The target is bS16, a protein of the small ribosomal subunit from Roseiflexus castenholzii. The site spans several strands, an adjoining helix and nearby loops, and the binder is an antibody Fv. All structures and binding effects described here are computed predictions rather than measurements.

Target sequence: MVTIRLRRTGKTKKPSYRLVVADSRAPRDGRFIEIVGHYNPVRQPKELNVKADRVRYWLGVGAQPSETVVRLLKQVGVLDADGKPAPVTPIEG

Starting design: VH: QVQLQESGPGLVKPSQTLSLTCSFSGFSLSTSYIAVGWIRQPSGKGLEWLAHISYNDKKHYNPSLKSRLTISKDTSKNQVSLKITSVTAADTAVYFCARRTTRTDSFDSWGQGTLVTVSS VL: DIQMTQSTSSLSASVGDRVTITCRASQSVSSGLNWYQQKPGKAVKLLIYWNDLLESGVPSRFSGSGSGTDYTLTISSLQQEDFATYFCQQNYKYPYTFGQGTKLEIK

Predicted starting complex, target first:
Amino acid sequence: MVTIRLRRTGKTKKPSYRLVVADSRAPRDGRFIEIVGHYNPVRQPKELNVKADRVRYWLGVGAQPSETVVRLLKQVGVLDADGKPAPVTPIEG
Amino acid sequence: QVQLQESGPGLVKPSQTLSLTCSFSGFSLSTSYIAVGWIRQPSGKGLEWLAHISYNDKKHYNPSLKSRLTISKDTSKNQVSLKITSVTAADTAVYFCARRTTRTDSFDSWGQGTLVTVSS
Amino acid sequence: DIQMTQSTSSLSASVGDRVTITCRASQSVSSGLNWYQQKPGKAVKLLIYWNDLLESGVPSRFSGSGSGTDYTLTISSLQQEDFATYFCQQNYKYPYTFGQGTKLEIK
Repeated sequence: MVTIRLRRTGKTKKPSYRLVVADSRAPRDGRFIEIVGHYNPVRQPKELNVKADRVRYWLGVGAQPSETVVRLLKQVGVLDADGKPAPVTPIEG
Repeated sequence: QVQLQESGPGLVKPSQTLSLTCSFSGFSLSTSYIAVGWIRQPSGKGLEWLAHISYNDKKHYNPSLKSRLTISKDTSKNQVSLKITSVTAADTAVYFCARRTTRTDSFDSWGQGTLVTVSS
Repeated sequence: DIQMTQSTSSLSASVGDRVTITCRASQSVSSGLNWYQQKPGKAVKLLIYWNDLLESGVPSRFSGSGSGTDYTLTISSLQQEDFATYFCQQNYKYPYTFGQGTKLEIK
């Protein structure tokens, strides 16, 4: 099973994350298939870089986002309020 | 294993159309995380991204040049082509084709480049 | 467009030196930053992607760091083969943009 999840890259009190596509059996900090974004929750303004076209591709082939990733994907408009794929608006990648 | 090779005219007169072909091997453009694109470098200057085309025919162009650029692919021939219309001396550069992978969001393999000179 | 500025266009160093090359973006690129090496007459080589991840086959003396708008490439012990021009590139927003390059000359 393929998942979309956060991988920590920041220091203990300075969290920073990559959004990664990985096999669900892979260790949390282990191998990944693809990097699909970056998230820094403590920077002002908060940094959220999502490669929306790649996330949509992976969702379309059955990848399961973690609860935290679902929340982030709603913020950027990839998922609607119900957690379902939102209508695609032509935008820069 | 991965190889890209640019082919171009060498010399083009002002106002003409510059046509470039990238032939590649060791990967397929039918692969969902692969795109092929073009980056140029005027002599002694930095790199400028021009365009890339993805497996599903999605195209991105540098907006500063978009009206003059056309990118296309032939997946069965492992080729990507770029046309630049109405060239001027400012288009004189080394032109690179490069593979873009979404796995790392980078240009991870480049050709050696081909020099194109625009001169009357 | 996001401007990428490498404030040093050229620097000289000796084999064995620790070298740092800087890159500044006109707005945050959220760790979406790559580093490339260019040698005359050669294909450009990817060194670092997503700020600090080392491309396969790149020596471990190369490392990347930074966040937001400020990023650095470090060569911990300069080797003869490291004489080249180094470019940063942001992958955050179209159009993709590169720094103008830093030429590293070995004394």

H: and L: mark the binder's heavy and light chains, and residues without a prefix belong to the target. Numbering is sequential along each chain, not an antibody scheme.

In the starting design, the light chain covers the strands around R18, I35, H38 and N49. The heavy chain meets E34, I35, K51 and the helix residues D53, R54 and Y57. Each variant is built on and compared with the reference, the best design so far.

## Variant 1

With H:S32D, H:K58R and L:S31L, the design is expected to be a much weaker binder. In the reference, H:S32 hydrogen-bonds to R54 and Y57, H:K58 forms a salt bridge with D53, and L:S31 rests against H38. The variant has no reliable docked structure, so the loss cannot be traced to any one of these positions.

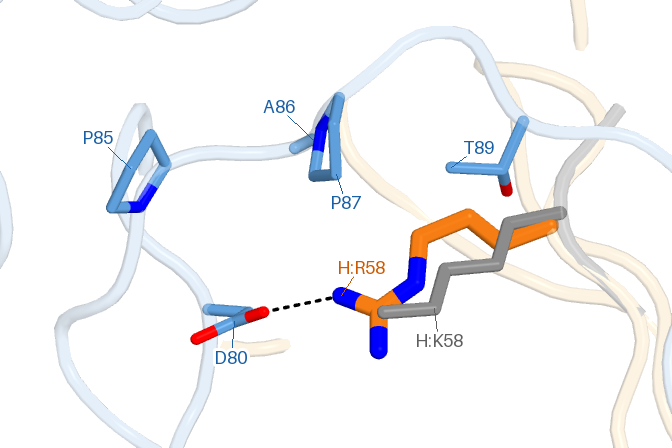
H:K58R is shown near D80, P85 and T89 with the old binder laid onto the new pose, the old side chain in gray, the new in orange and target residues in blue. In every panel, a dashed line is a polar contact in that particular model; the text goes by what most predictions agree on, which may be fewer bonds.

## Variant 2

H:D105E, H:S106G and L:S31I together come out far behind in the prediction. Beforehand, H:D105 pairs with K51, L:S31 contacts H38, and H:S106 has no stable partner. Glutamate keeps the charge but lengthens the reach, and glycine may loosen CDR-H3, though the new pose is too uncertain to support either explanation.

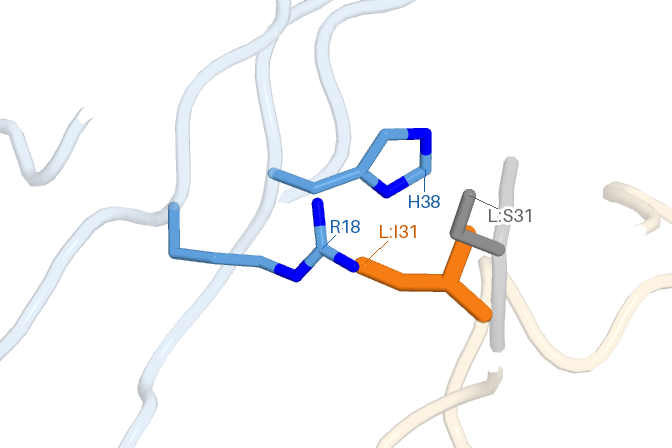
L:S31I is shown with R18 and H38.

## Variant 3

The variant carrying H:D105S and L:L53E is predicted to bind far more tightly. L:L53, in CDR-L2, only lies against R18, whereas glutamate forms salt bridges with both R7 and R18 and also packs against I35. In CDR-H3, H:S105 gives up the salt bridge to K51 and merely brushes it.

The likely source of the gain is a negative charge placed between two arginines, although the mutations are not tested separately. Both enter the new reference.

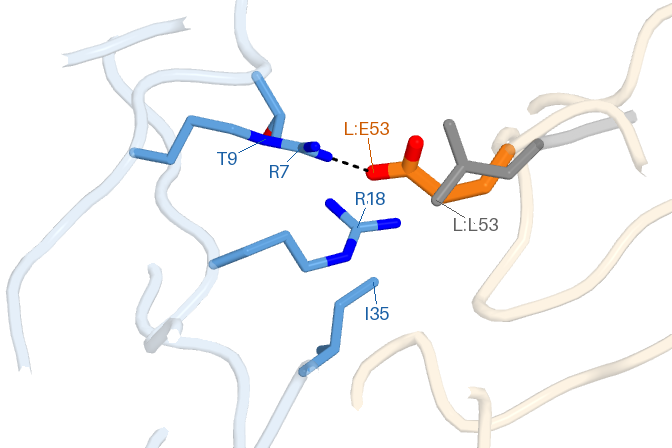
L:L53E is shown with R7, T9, R18 and I35.

## Variant 4

Combining H:S32Y and H:T102R puts the design far behind in the prediction. Both original side chains are small and polar: H:S32 bonds to R54 and Y57, and H:T102 to E34 and R54. No dependable pose emerges. The larger replacements plausibly crowd the helix, and the new arginine may repel R54.

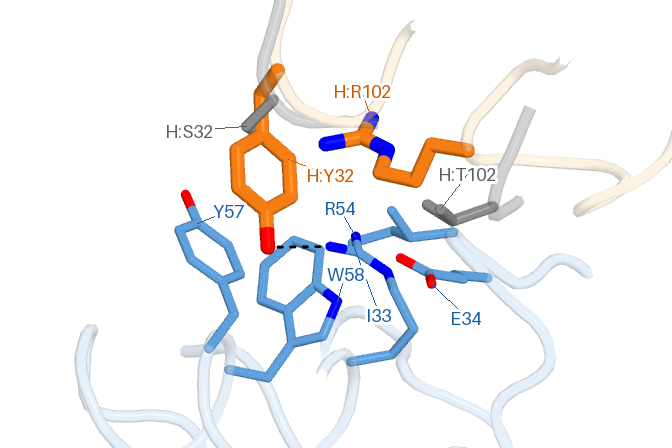
H:T102R and H:S32Y are shown with I33, E34, R54, Y57 and W58.

## Variant 5

H:Y33L with H:S105T is predicted to bind more weakly. H:Y33 grazes E34 and R54, and leucine adds only faint contact with I33 and W58. H:T105 likewise stays marginal, near I35 and K51. The clearer change is at H:S32, which loses its hold on R54 and Y57. This suggests that the neighboring tyrosine helps position CDR-H1, but the threonine may also contribute to the loss.

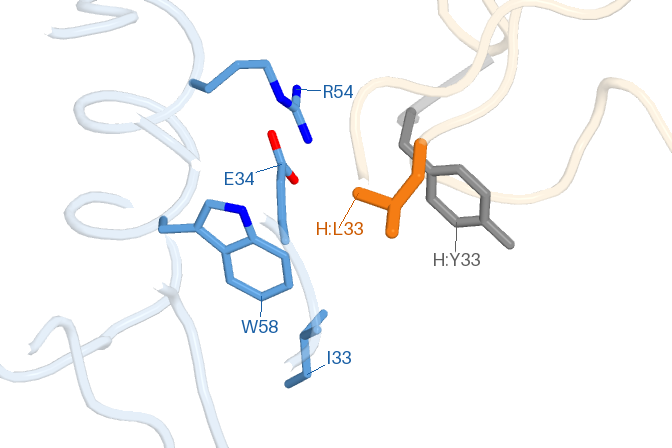
H:Y33L is shown with I33, E34, R54 and W58.

## Variant 6

After H:K58H and H:R103Y, the design is expected to be a far weaker binder. In the current reference, H:K58 only skims E92, while H:R103 lies against F32 and makes a backbone-to-backbone hydrogen bond with I35. Tyrosine could in principle keep that bond, and without a trustworthy pose the cause remains open.

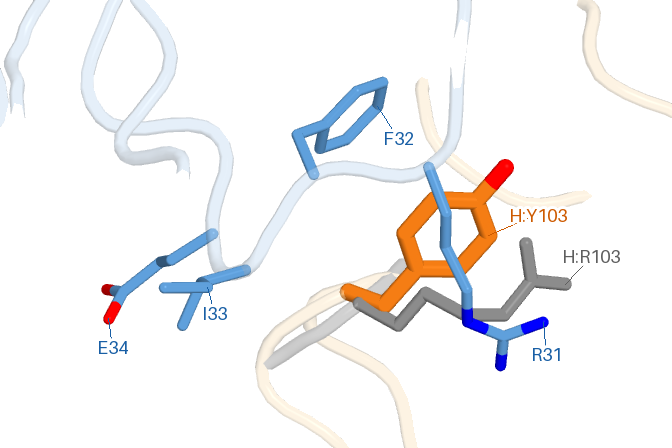
H:R103Y is shown near R31, F32, I33 and E34, with the old binder laid onto the new pose.

## Variant 7

L:E53D and L:N91H come out slightly ahead in the prediction. The shorter aspartate keeps the salt bridges to R7 and R18 but no longer packs against I35. In CDR-L3, histidine preserves the hydrogen bonds that asparagine makes to K51. Nearby, L:Y94 gains contact with E92 and L:Y96 with G93, which may account for the small advantage. Both mutations are carried forward.

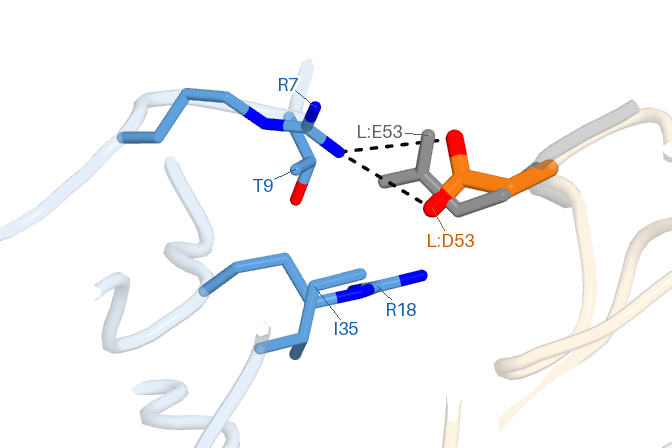
L:E53D is shown with R7, T9, R18 and I35.

## Variant 8

With H:H60R, L:V29I and L:D53E, the design is predicted to bind slightly more tightly. Glutamate recovers the I35 contact while retaining both arginine partners. H:R60 just reaches D53, where histidine has no stable contact, and L:I29 touches N49 as lightly as valine does. Elsewhere, H:R103 gains packing against E34 and L:Y96 leaves G93.

This variant becomes the reference. Since each swap between the acids comes with other mutations and a small gain, neither acid is shown to be superior.

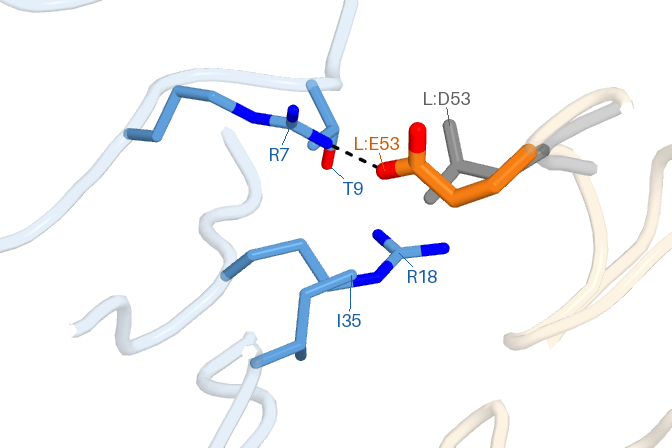
L:D53E is shown with R7, T9, R18 and I35.

## Variant 9

H:S105D plus L:E53F is expected to be a weaker binder. Aspartate restores the K51 salt bridge, while phenylalanine trades the bridges to R7 and R18 for packing against those arginines, F32 and I35. The heavy chain gains contacts at I91 and G93 but loses some at E34 and R54. Apparently, neither aromatic packing nor the K51 pairing makes up for removing the acid from CDR-L2.

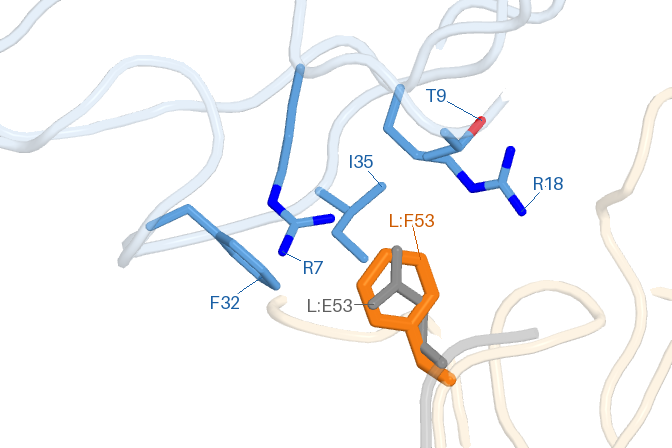
L:E53F is shown with R7, R18, F32 and I35.

## Variant 10

The combination of H:K58R, L:E53K and L:Y92V falls far behind in the prediction. In the reference, H:K58 pairs with D53, L:E53 pairs with R7 and R18, and L:Y92 lies against N49 and G93. The variant cannot be placed with confidence. Repulsion between the new lysine and the target arginines is a reasonable suspect, but the other mutations also alter contact residues.

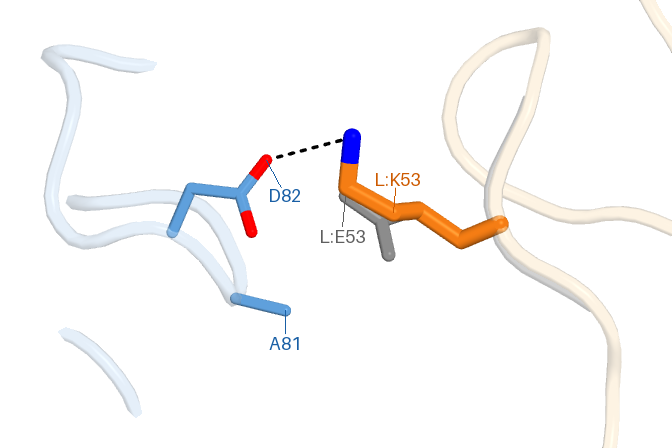
L:E53K is shown near A81 and D82, with the old binder laid onto the new pose.

## Variant 11

H:Y33G, H:S54D and H:T101V come out about level in the prediction. Positions H:54 and H:101 make no lasting target contact before or after, and H:G33 keeps only a light touch on R54. H:S32 loses its hydrogen bonds, as it does alongside H:Y33L. Here H:R103 shifts from E34 to pack against F32 and bond to its backbone, which may compensate. The reference is unchanged.

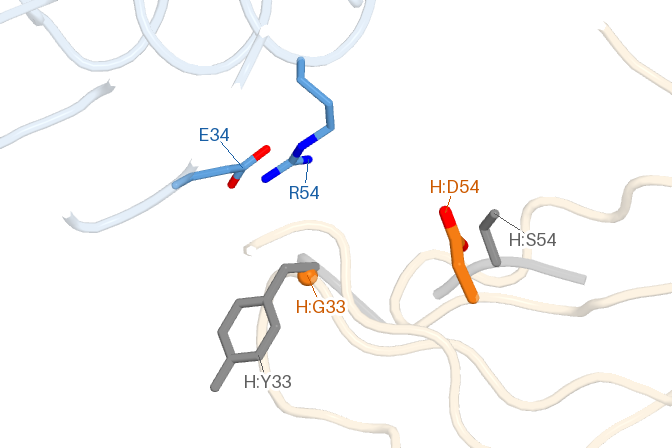
H:Y33G and H:S54D are shown with E34 and R54.

## Variant 12

A design with L:S31G, L:G32S and L:N51L is predicted to bind about as tightly as the reference. L:G31 has less contact with H38, L:S32 adds a hydrogen bond to N49, and L:L51 stays peripheral. A salt bridge appears between L:K93 and E92, while H:K58 loses its bridge to D53 and H:S32 its hydrogen bonds. Gains and losses seem to cancel, and the mutations are not kept.

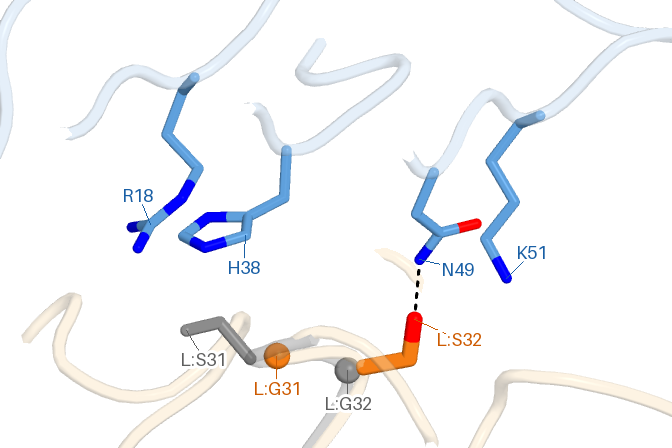
L:S31G and L:G32S are shown with R18, H38, N49 and K51.

## Variant 13

L:S31I and L:Y92N leave the design behind in the prediction. Isoleucine keeps the H38 contact and also reaches R18, while asparagine replaces the tyrosine's packing on N49 and G93 with a hydrogen bond to N49. L:W50 loses its packing against R18, and L:S30 loses its E47 contact and its backbone bond to N49. These losses appear to outweigh new heavy-chain contacts with Y57 and G93.

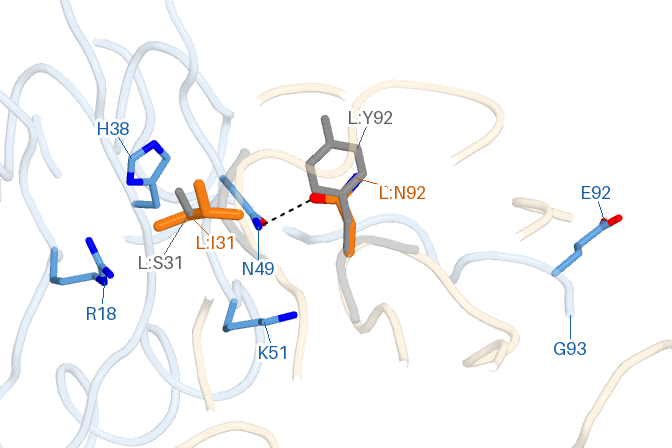
L:Y92N and L:S31I are shown with R18, H38, N49 and G93.

## Variant 14

With L:I29Y and L:E53T, the design is predicted to bind much more weakly. Threonine offers a hydrogen bond to R18 in place of the salt bridges to R7 and R18. Tyrosine lies against E47, whereas isoleucine only grazes N49. The pose shifts, separating H:K58 from D53 and L:S30 from E47. Lost charge and added bulk in CDR-L1 could both be responsible.

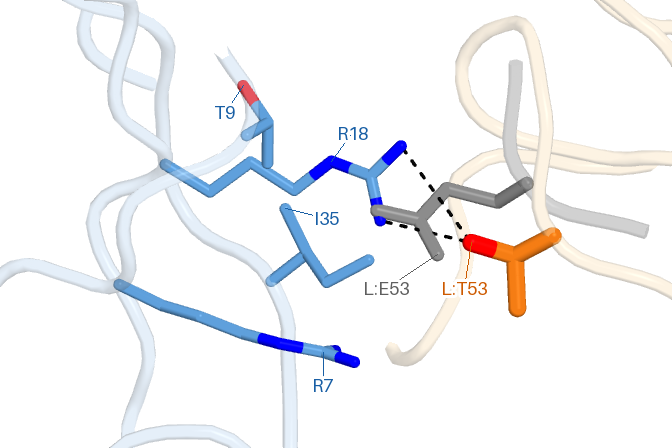
L:E53T is shown with R7, T9, R18 and I35.

## The resulting design

Variant 8 is the best overall and is expected to be a much stronger binder than the start, with a confidently modelled interface. It differs from the start by H:H60R, H:D105S, L:V29I, L:L53E and L:N91H.

Final design: VH: QVQLQESGPGLVKPSQTLSLTCSFSGFSLSTSYIAVGWIRQPSGKGLEWLAHISYNDKKRYNPSLKSRLTISKDTSKNQVSLKITSVTAADTAVYFCARRTTRTSSFDSWGQGTLVTVSS VL: DIQMTQSTSSLSASVGDRVTITCRASQSISSGLNWYQQKPGKAVKLLIYWNDELESGVPSRFSGSGSGTDYTLTISSLQQEDFATYFCQQHYKYPYTFGQGTKLEIK

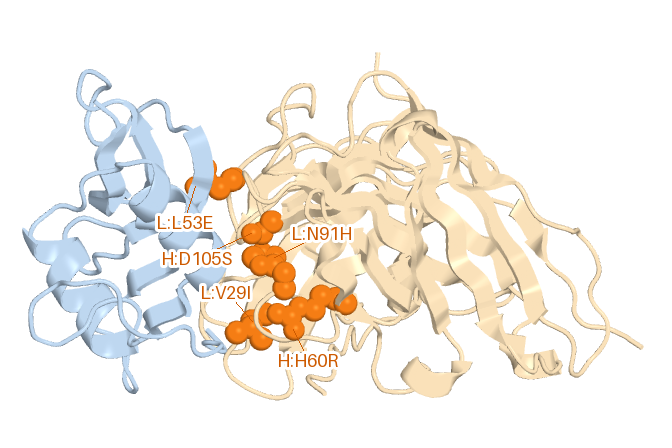
The whole final complex is shown with the target in pale blue, the binder in pale orange and the side chains that differ from the start as orange spheres.

## What the predictions favor

The clearest preference is for an acid at L:53, either glutamate or aspartate, facing R7 and R18. Variants that replace it with an aromatic, neutral polar or basic residue all fall behind, though always alongside other mutations. L:D52 also pairs with R18, and the broad ring of L:W50 covers the strands around I35, H38 and N49. The best design has tyrosine at L:92 against N49 and a hydrogen-bonding side chain at L:91 for K51. A salt bridge from H:105 to K51 appears dispensable.

On the heavy chain, the predictions favor keeping small hydroxyl side chains at H:32 and H:102 by the helix, lysine at H:58 near D53, and H:R103 with its backbone bond to I35.

Beyond removing the L:53 acid, the main thing to avoid is added bulk at H:32, H:102 or L:31. Every variant that enlarges one of these comes out behind in the prediction, although none tests the change alone.